# An antibody Fv on the helical face of an anti-sigma factor antagonist

The binder covers two neighbouring helices and their adjoining loops on an anti-sigma factor antagonist from Desulfacinum. This surface is hydrophobic in the middle and charged around the rim.

Target sequence: MGIRLDWNEDGAVSVAIEGRLDLETVPGIRKELLKAFKKRRPTEVVVDLEGIGRMDTAGVALLVELRNLVSGKGGSWRLERVSESVMKMLELARLDILADAGADHGRN

Starting Fv: VH: QVQLVQSGAEVKKPGASVKVSCKASGYTFAIFFLNWVRQAPGQGLEWMGLILPVIGTTNYAQKLQGRVTMTTDTSTSTAYMELRSLRSDDTAVYYCARLDDDFMLDYWGQGTLVTVSS VL: DIQMTQSPSSLSASVGDRVTITCKASQNLKDFVGWYQQKPGKAPKRLIYSTSKLASGVPSRFSGSGSGTEFTLTISNLQPEDFATYYCQQWYGLPATFGQGTKLEIK

Computed backbone of the complex, before any changes:
Amino acid sequence: MGIRLDWNEDGAVSVAIEGRLDLETVPGIRKELLKAFKKRRPTEVVVDLEGIGRMDTAGVALLVELRNLVSGKGGSWRLERVSESVMKMLELARLDILADAGADHGRN
Amino acid sequence: QVQLVQSGAEVKKPGASVKVSCKASGYTFAIFFLNWVRQAPGQGLEWMGLILPVIGTTNYAQKLQGRVTMTTDTSTSTAYMELRSLRSDDTAVYYCARLDDDFMLDYWGQGTLVTVSS
Amino acid sequence: DIQMTQSPSSLSASVGDRVTITCKASQNLKDFVGWYQQKPGKAPKRLIYSTSKLASGVPSRFSGSGSGTEFTLTISNLQPEDFATYYCQQWYGLPATFGQGTKLEIK
């Protein structure tokens, strides 16, 4: 499982996901992230998707869940280094705003 | 193993509505875009729209906006397409099809003939 | 809407022939093009995705190429089972339009 969390002193976290973010890996990744966020609530989450080789809509659903969780507790959320194929999945689901660079230029 | 099984043929009069079902099996229904595509007799394929069941979002072809509704029931792994205010040029075979992560409609239902005639 | 114009609309060929079907788009699609085969009374079957990638289980005599606004499906060494109607489809933008189809008939 290719997930790395890098916390900074202000409670911001960078989540790097590597390899697959699909039906087979999402349950394990979800469990690990929920456990980490329960232990330490992030003020900002940046999800880095550069290392993703394969992503399906199970991955999209996870990203939606995480964004809702973080935003529901007053934190900020963004995606970075989104591949063209992932962006197309988001567009089909009307979720491209999650990765829109123009929608998130800074902290809340 | 993946199967999409559609409801049977329907005959309708102009102005009526039709609701076609598509029951999925052999995969995790909620996480794949399900598409509807129709084909009038002797004509080509026309993309109608899609739905992502896990979040319920839809996208419809603009020419059908206002007349079409796509829904799902994840507890039964069934998708529905309703087309209202039917006209004779809505006579077609209606297919459901699953979109994979390579943007390919990889599994198709058997098709449902809807005939609109007075 | 993105227009997908297939040519020819119909084509006659013999077993063993090599044929090429072209799909032209009204705008740059990058590689978001797929191809399908349909036989009468049947649902379409997947052939090619991402312009040139062969779908699982499809014979290697099928190939796809192209970029931007022009895309081709080539069938080498035609077999009796290859006589069907072929459609391109784009996924660059919604609606995910199909070409109008090319009917390949036995000569």

Numbering runs sequentially along each chain, with no antibody scheme. All structures and binding outcomes here are computed rather than measured. Each mutant is built on, and compared with, the parent sequence, meaning the best design so far.

## The heavy-chain loops over the helices

Incorporating heavy F33L + heavy T57Y is predicted to reduce affinity sharply. In the parent, heavy F33 lies against target T57, L92 and A93, while heavy T57 hydrogen-bonds to the target A93 backbone. The mutant has no reliable pose, so I can't separate losing one ring from adding another.

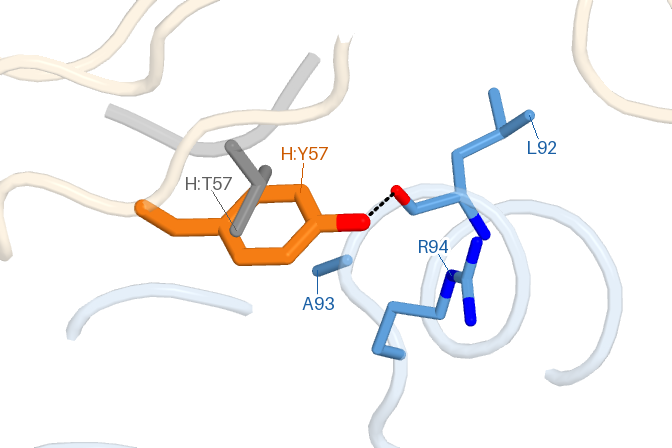
Heavy T57Y near target L92, A93 and R94, with the old side chain gray, the new one orange and target residues blue. These views use one predicted model apiece and draw its polar contacts as dashes; the description keeps to bonds found in a majority of the models.

Relative to the parent sequence, heavy I31P + heavy F33T makes a far poorer predicted binder. Heavy I31 normally touches target L23 and A58, and its backbone hydrogen-bonds to target T57. Proline may distort that loop, and threonine covers much less than phenylalanine, but again the pose is too uncertain to read.

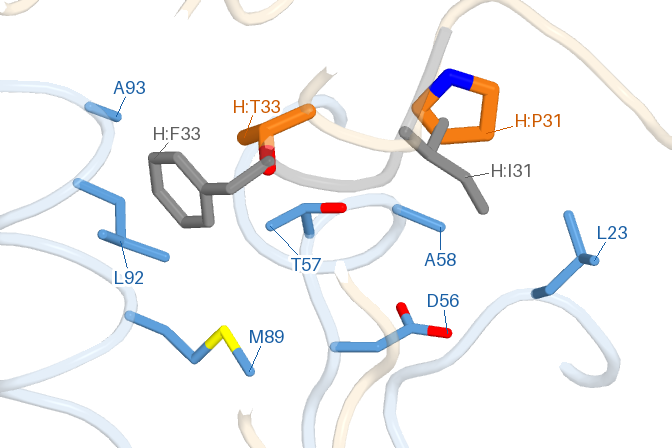
Heavy I31P + F33T beside target L23, T57, A58, L92 and A93.

The computed affinity of heavy T28M + heavy L52A comes out behind the parent's. Methionine reaches target L23, which threonine only grazed, and heavy I55 picks up target V60. Alanine, however, gives up the leucine's contact with target T57, and that probably outweighs the peripheral gains.

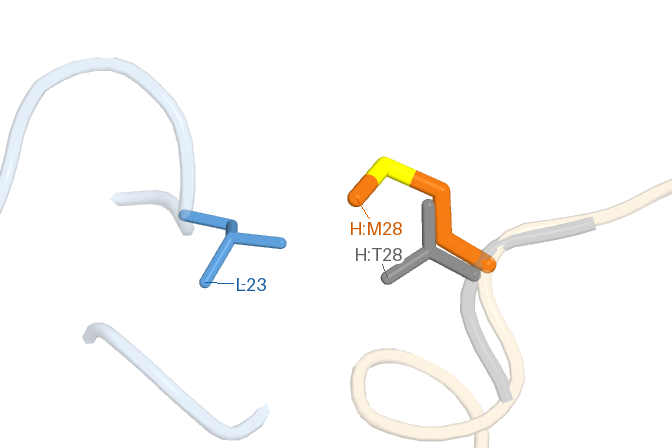
Heavy T28M at target L23, with the old binder laid onto the new pose.

With heavy L50G + heavy L99T in place, predicted binding is much weaker. Glycine removes a contact with target L92, which position 99 only brushes before or after. Heavy F33 also loses target T57 and A93, and heavy N59 its hydrogen bond to target R94, suggesting that the leucines support their neighbours.

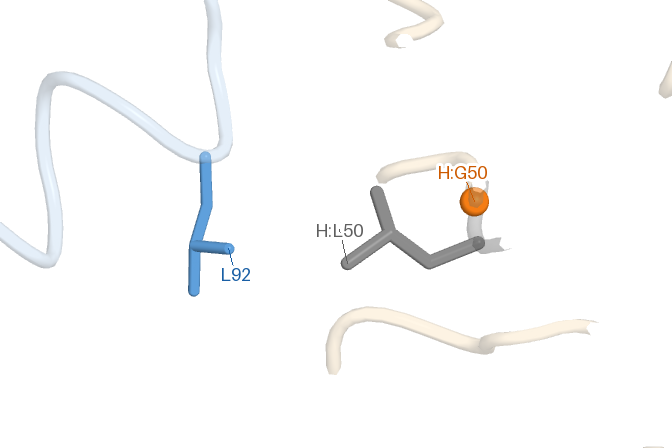
Heavy L50G next to target L92.

Incorporating heavy L50Y + heavy L99G is expected to lower affinity. Tyrosine keeps the contact with target L92 and adds a hydrogen bond to its backbone. But glycine loses the faint touch at 99, and heavy N59 no longer rests against target R94. The extra bond seems insufficient to replace the two leucines.

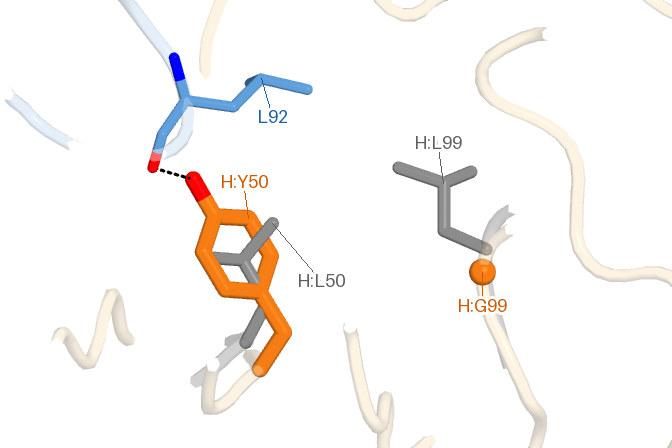
Heavy L50Y + L99G around target L92.

Heavy T57V + heavy F103E gives a far poorer predicted binder than the parent. Valine still touches target A93, without the hydrogen bond. The larger loss is probably heavy F103, whose ring lies across target S85, K88, M89 and L92. Glutamate holds none of these, and heavy N59 loses its bond to the target L92 backbone.

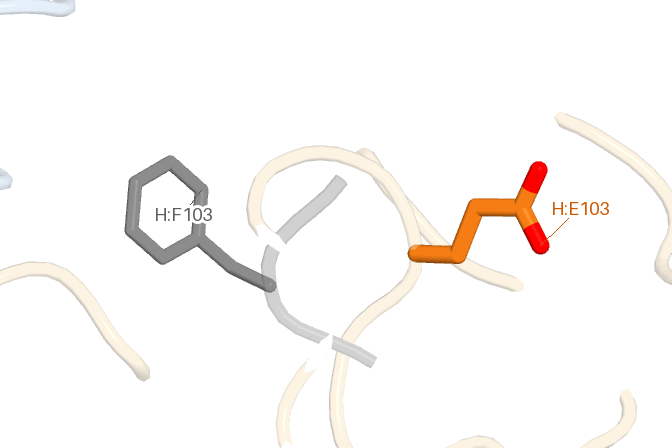
Heavy F103E, with the old binder laid onto the new pose and no target residue near enough to draw.

## The rim and the light-chain contacts

The modelled affinity of heavy V54Q + light Y92R comes out about even with the parent's. Glutamine touches target A61 as valine did. Arginine loses tyrosine's packing against target K88 but keeps the backbone hydrogen bond to it, so both positions appear to tolerate some polarity.

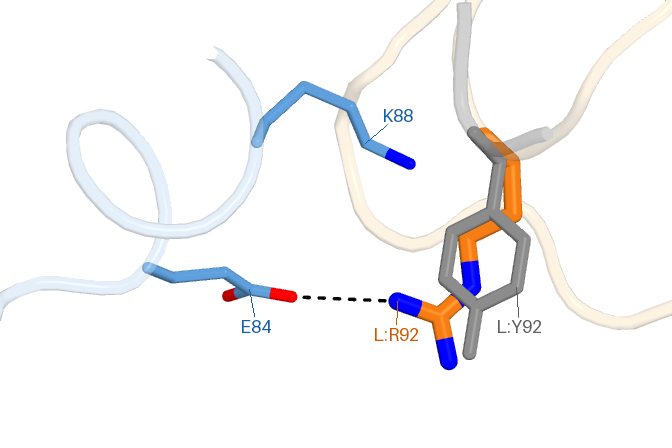
Light Y92R near target E84 and K88.

With heavy N59G + light K30D, computed binding is much weaker than the parent's. Glycine gives up asparagine's hydrogen bonds to target R94 and the target L92 backbone. Aspartate turns a salt bridge with target E84 into a meeting of like charges. Either could be costly.

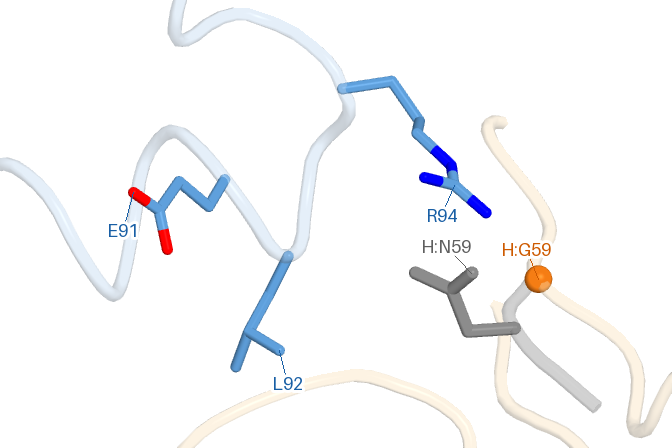
Heavy N59G beside target E91, L92 and R94.

Incorporating heavy I55L + light Y92W is predicted to boost affinity, and both mutations join the parent sequence. Isoleucine only grazed target A93 and L95, whereas leucine settles against target V64. Tryptophan keeps the backbone bond to target K88, though not the packing, and light W91 gains its own backbone bond to that lysine. Better seating on either side could explain the gain.

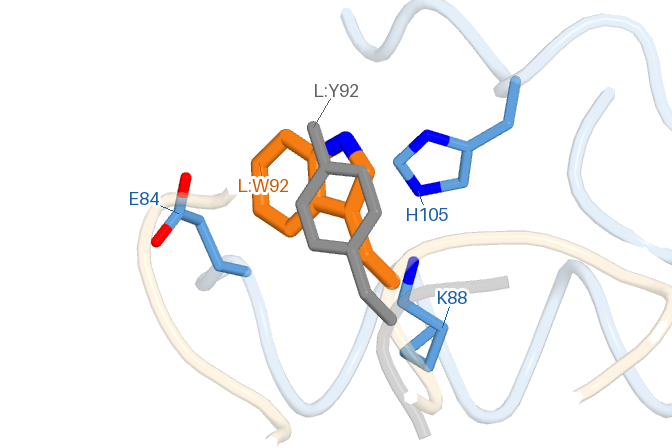
Light Y92W with target E84, K88 and H105.

## Around target T57 and L92

Relative to this parent, heavy I31N + heavy F33Y makes a far poorer predicted binder. Asparagine keeps target T57 and A58 but loses target L23, and light W91 loses its bond to target K88. Tyrosine preserves the ring's packing and adds hydrogen bonds to the target M89 and A93 backbones. Burying polar groups may cost more than those bonds return.

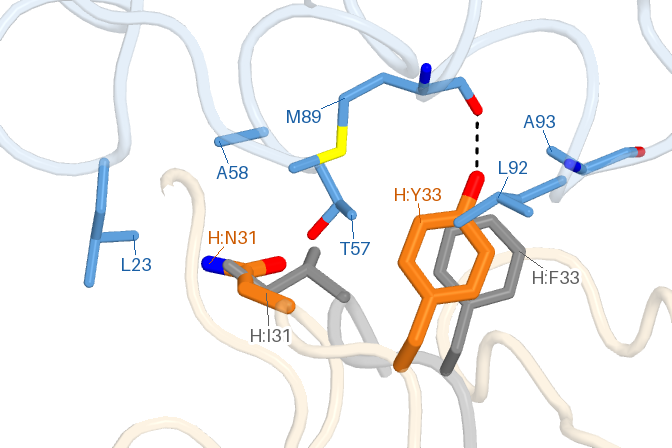
Heavy I31N + F33Y among target L23, T57, A58, M89, L92 and A93.

The computed affinity of heavy V54L + light W91M comes out ahead, and both are carried forward. Valine by now only skims target A61, and leucine lightly touches target T57 and A58 as well. Methionine keeps the backbone bond to target K88 but drops the packing on target L92, while heavy I31 loses target A58. These contacts don't explain the gain.

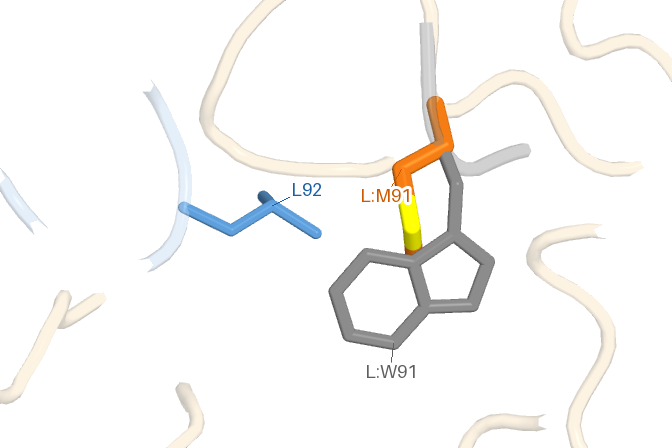
Light W91M next to target L92.

With heavy L50T + light F32Y in place, predicted binding is much weaker. Threonine hardly reaches target L92, and tyrosine trades firm packing on target E84 and K88 for glancing contact with E84 and S85. Light M91 loses its bond to target K88. Light K30 gains a salt bridge to target E84 and light W92 leans on target K88, apparently without making up for the lost packing.

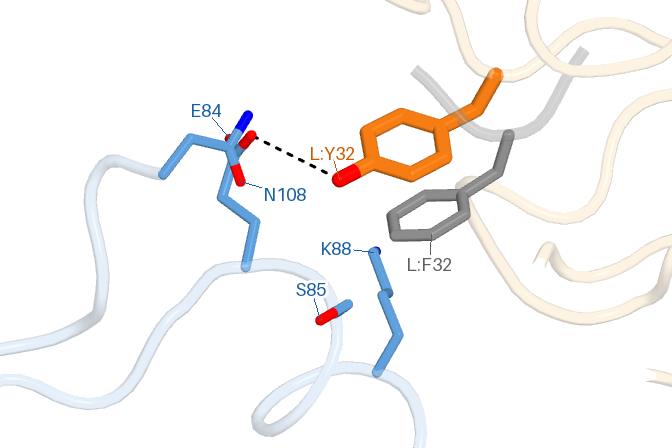
Light F32Y near target E84, S85 and K88.

## The flanks at target A93 and K88

Incorporating heavy T57Y + light W92N is expected to reduce affinity. Tyrosine gives up the hydrogen bond to target A93 and packs against target A93 and L95. Asparagine retains the backbone bond to target K88, and light K30 gains packing on target E84. The contacts offer no clear cause, though tyrosine may be too bulky here.

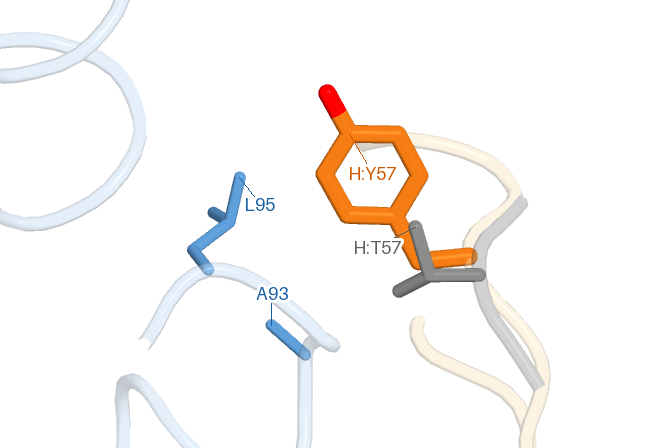
Heavy T57Y against target A93 and L95.

Heavy T57A + light T51V makes a better predicted binder, and both enter the parent sequence. Alanine touches target A93 without threonine's hydrogen bond, so that bond looks dispensable. Light 51 has no stable target contact either way. Heavy L55 now meets target A61 and light M91 meets target L92, perhaps because a smaller side chain lets the Fv settle, although I can't credit either mutation alone.

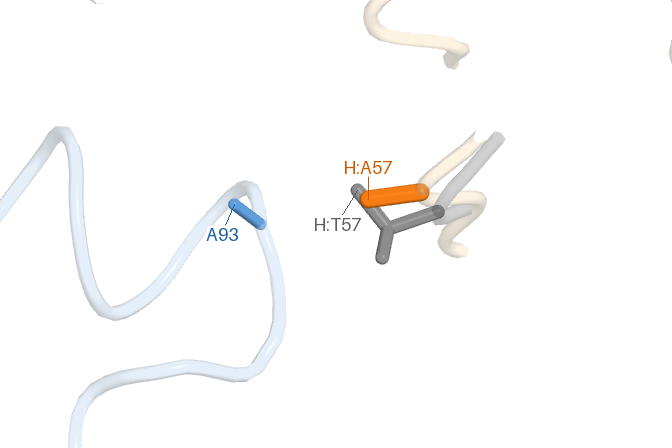
Heavy T57A beside target A93.

The modelled affinity of heavy I31F + light W92Y comes out far behind the parent's. Phenylalanine keeps isoleucine's contacts with target L23 and T57. Tyrosine keeps the bond to target K88 but loses the packing and backbone bond that tryptophan now makes with target R107. Heavy D102 gains a salt bridge to target R54, yet heavy L55 leaves target A61 and light M91 loses its bond to target K88, suggesting a poorer overall fit.

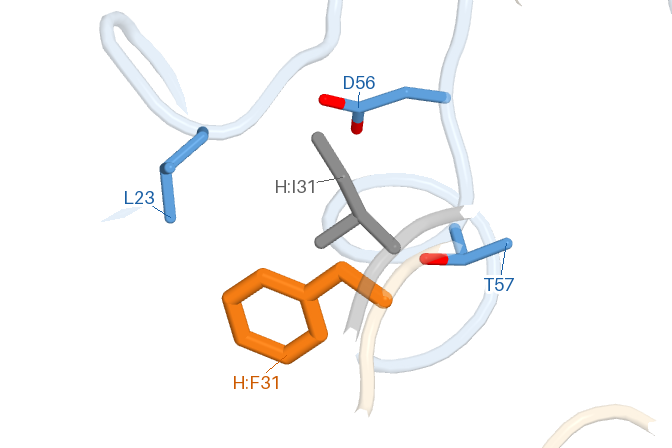
Heavy I31F near target L23, D56 and T57.

## The hydrophobic centre

With heavy L52F + heavy L54F, computed binding is much weaker. Both rings keep the leucines' partners, target T57 and A61 respectively, with F52 adding target V60 and A93, and F54 adding target V64. Heavy I31 and L55 also gain contacts, while heavy N59 loses its packing on target R94. The extra contact doesn't account for the drop, and I suspect crowding.

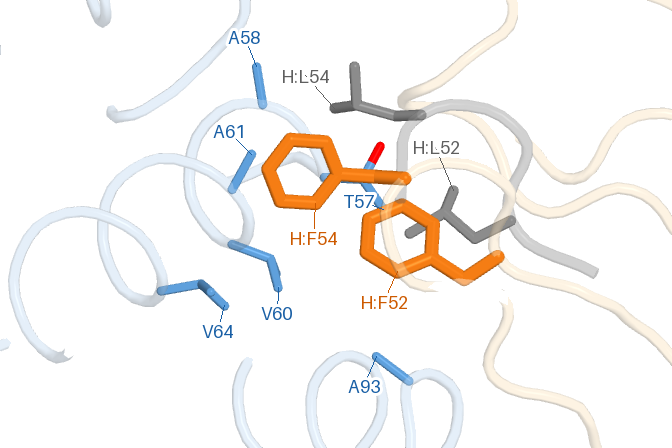
Heavy L52F + L54F over target T57, V60, A61, V64 and A93.

Incorporating heavy L50W + heavy F103E is predicted to reduce affinity severely. Both original side chains press on target L92, and the mutant has no dependable pose. Tryptophan may not fit, and glutamate again puts a charge where a ring covered largely nonpolar surface.

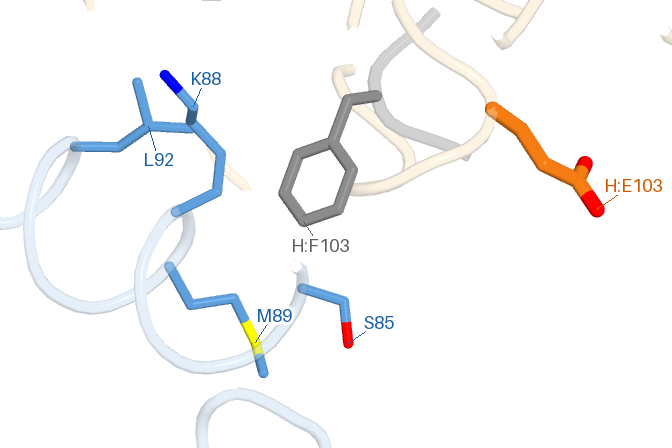
Heavy F103E near target S85, K88, M89 and L92, with the mutant laid onto the earlier design's pose.

## The whole interface

The best design carries heavy V54L + I55L + T57A and light T51V + W91M + Y92W. Its modelled interface is confident, and its predicted binding is far better than the starting Fv's.

Final Fv: VH: QVQLVQSGAEVKKPGASVKVSCKASGYTFAIFFLNWVRQAPGQGLEWMGLILPLLGATNYAQKLQGRVTMTTDTSTSTAYMELRSLRSDDTAVYYCARLDDDFMLDYWGQGTLVTVSS VL: DIQMTQSPSSLSASVGDRVTITCKASQNLKDFVGWYQQKPGKAPKRLIYSVSKLASGVPSRFSGSGSGTEFTLTISNLQPEDFATYYCQQMWGLPATFGQGTKLEIK

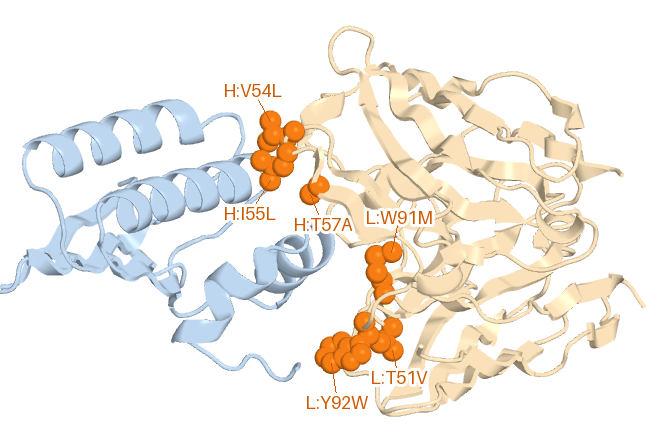
The final complex, with the target pale blue, the binder pale orange and side chains that differ from the start as orange spheres.

Because the mutations came in pairs, preferences at single positions are inferences. The predictions favor a nonpolar cover for target T57, M89, L92 and A93, built from phenylalanines at heavy 33 and 103 and leucines at heavy 50 and 52, with light M91 and L94 alongside. They favor isoleucine at heavy 31 for target L23, leucines at heavy 54 and 55 for target A61, and a small residue at heavy 57.

Around the rim, they favor keeping heavy N59 at the target L92 backbone and R94, heavy D101 at target R54, light F32 against target K88, and light W92 reaching target K88 and R107. They argue against cavities or charge in the centre, added rings at heavy 31, 50, 52, 54 or 57, and trading nonpolar side chains for extra hydrogen bonds. Further acidic residues near target E84 also look best avoided, since light D31 already sits close to it.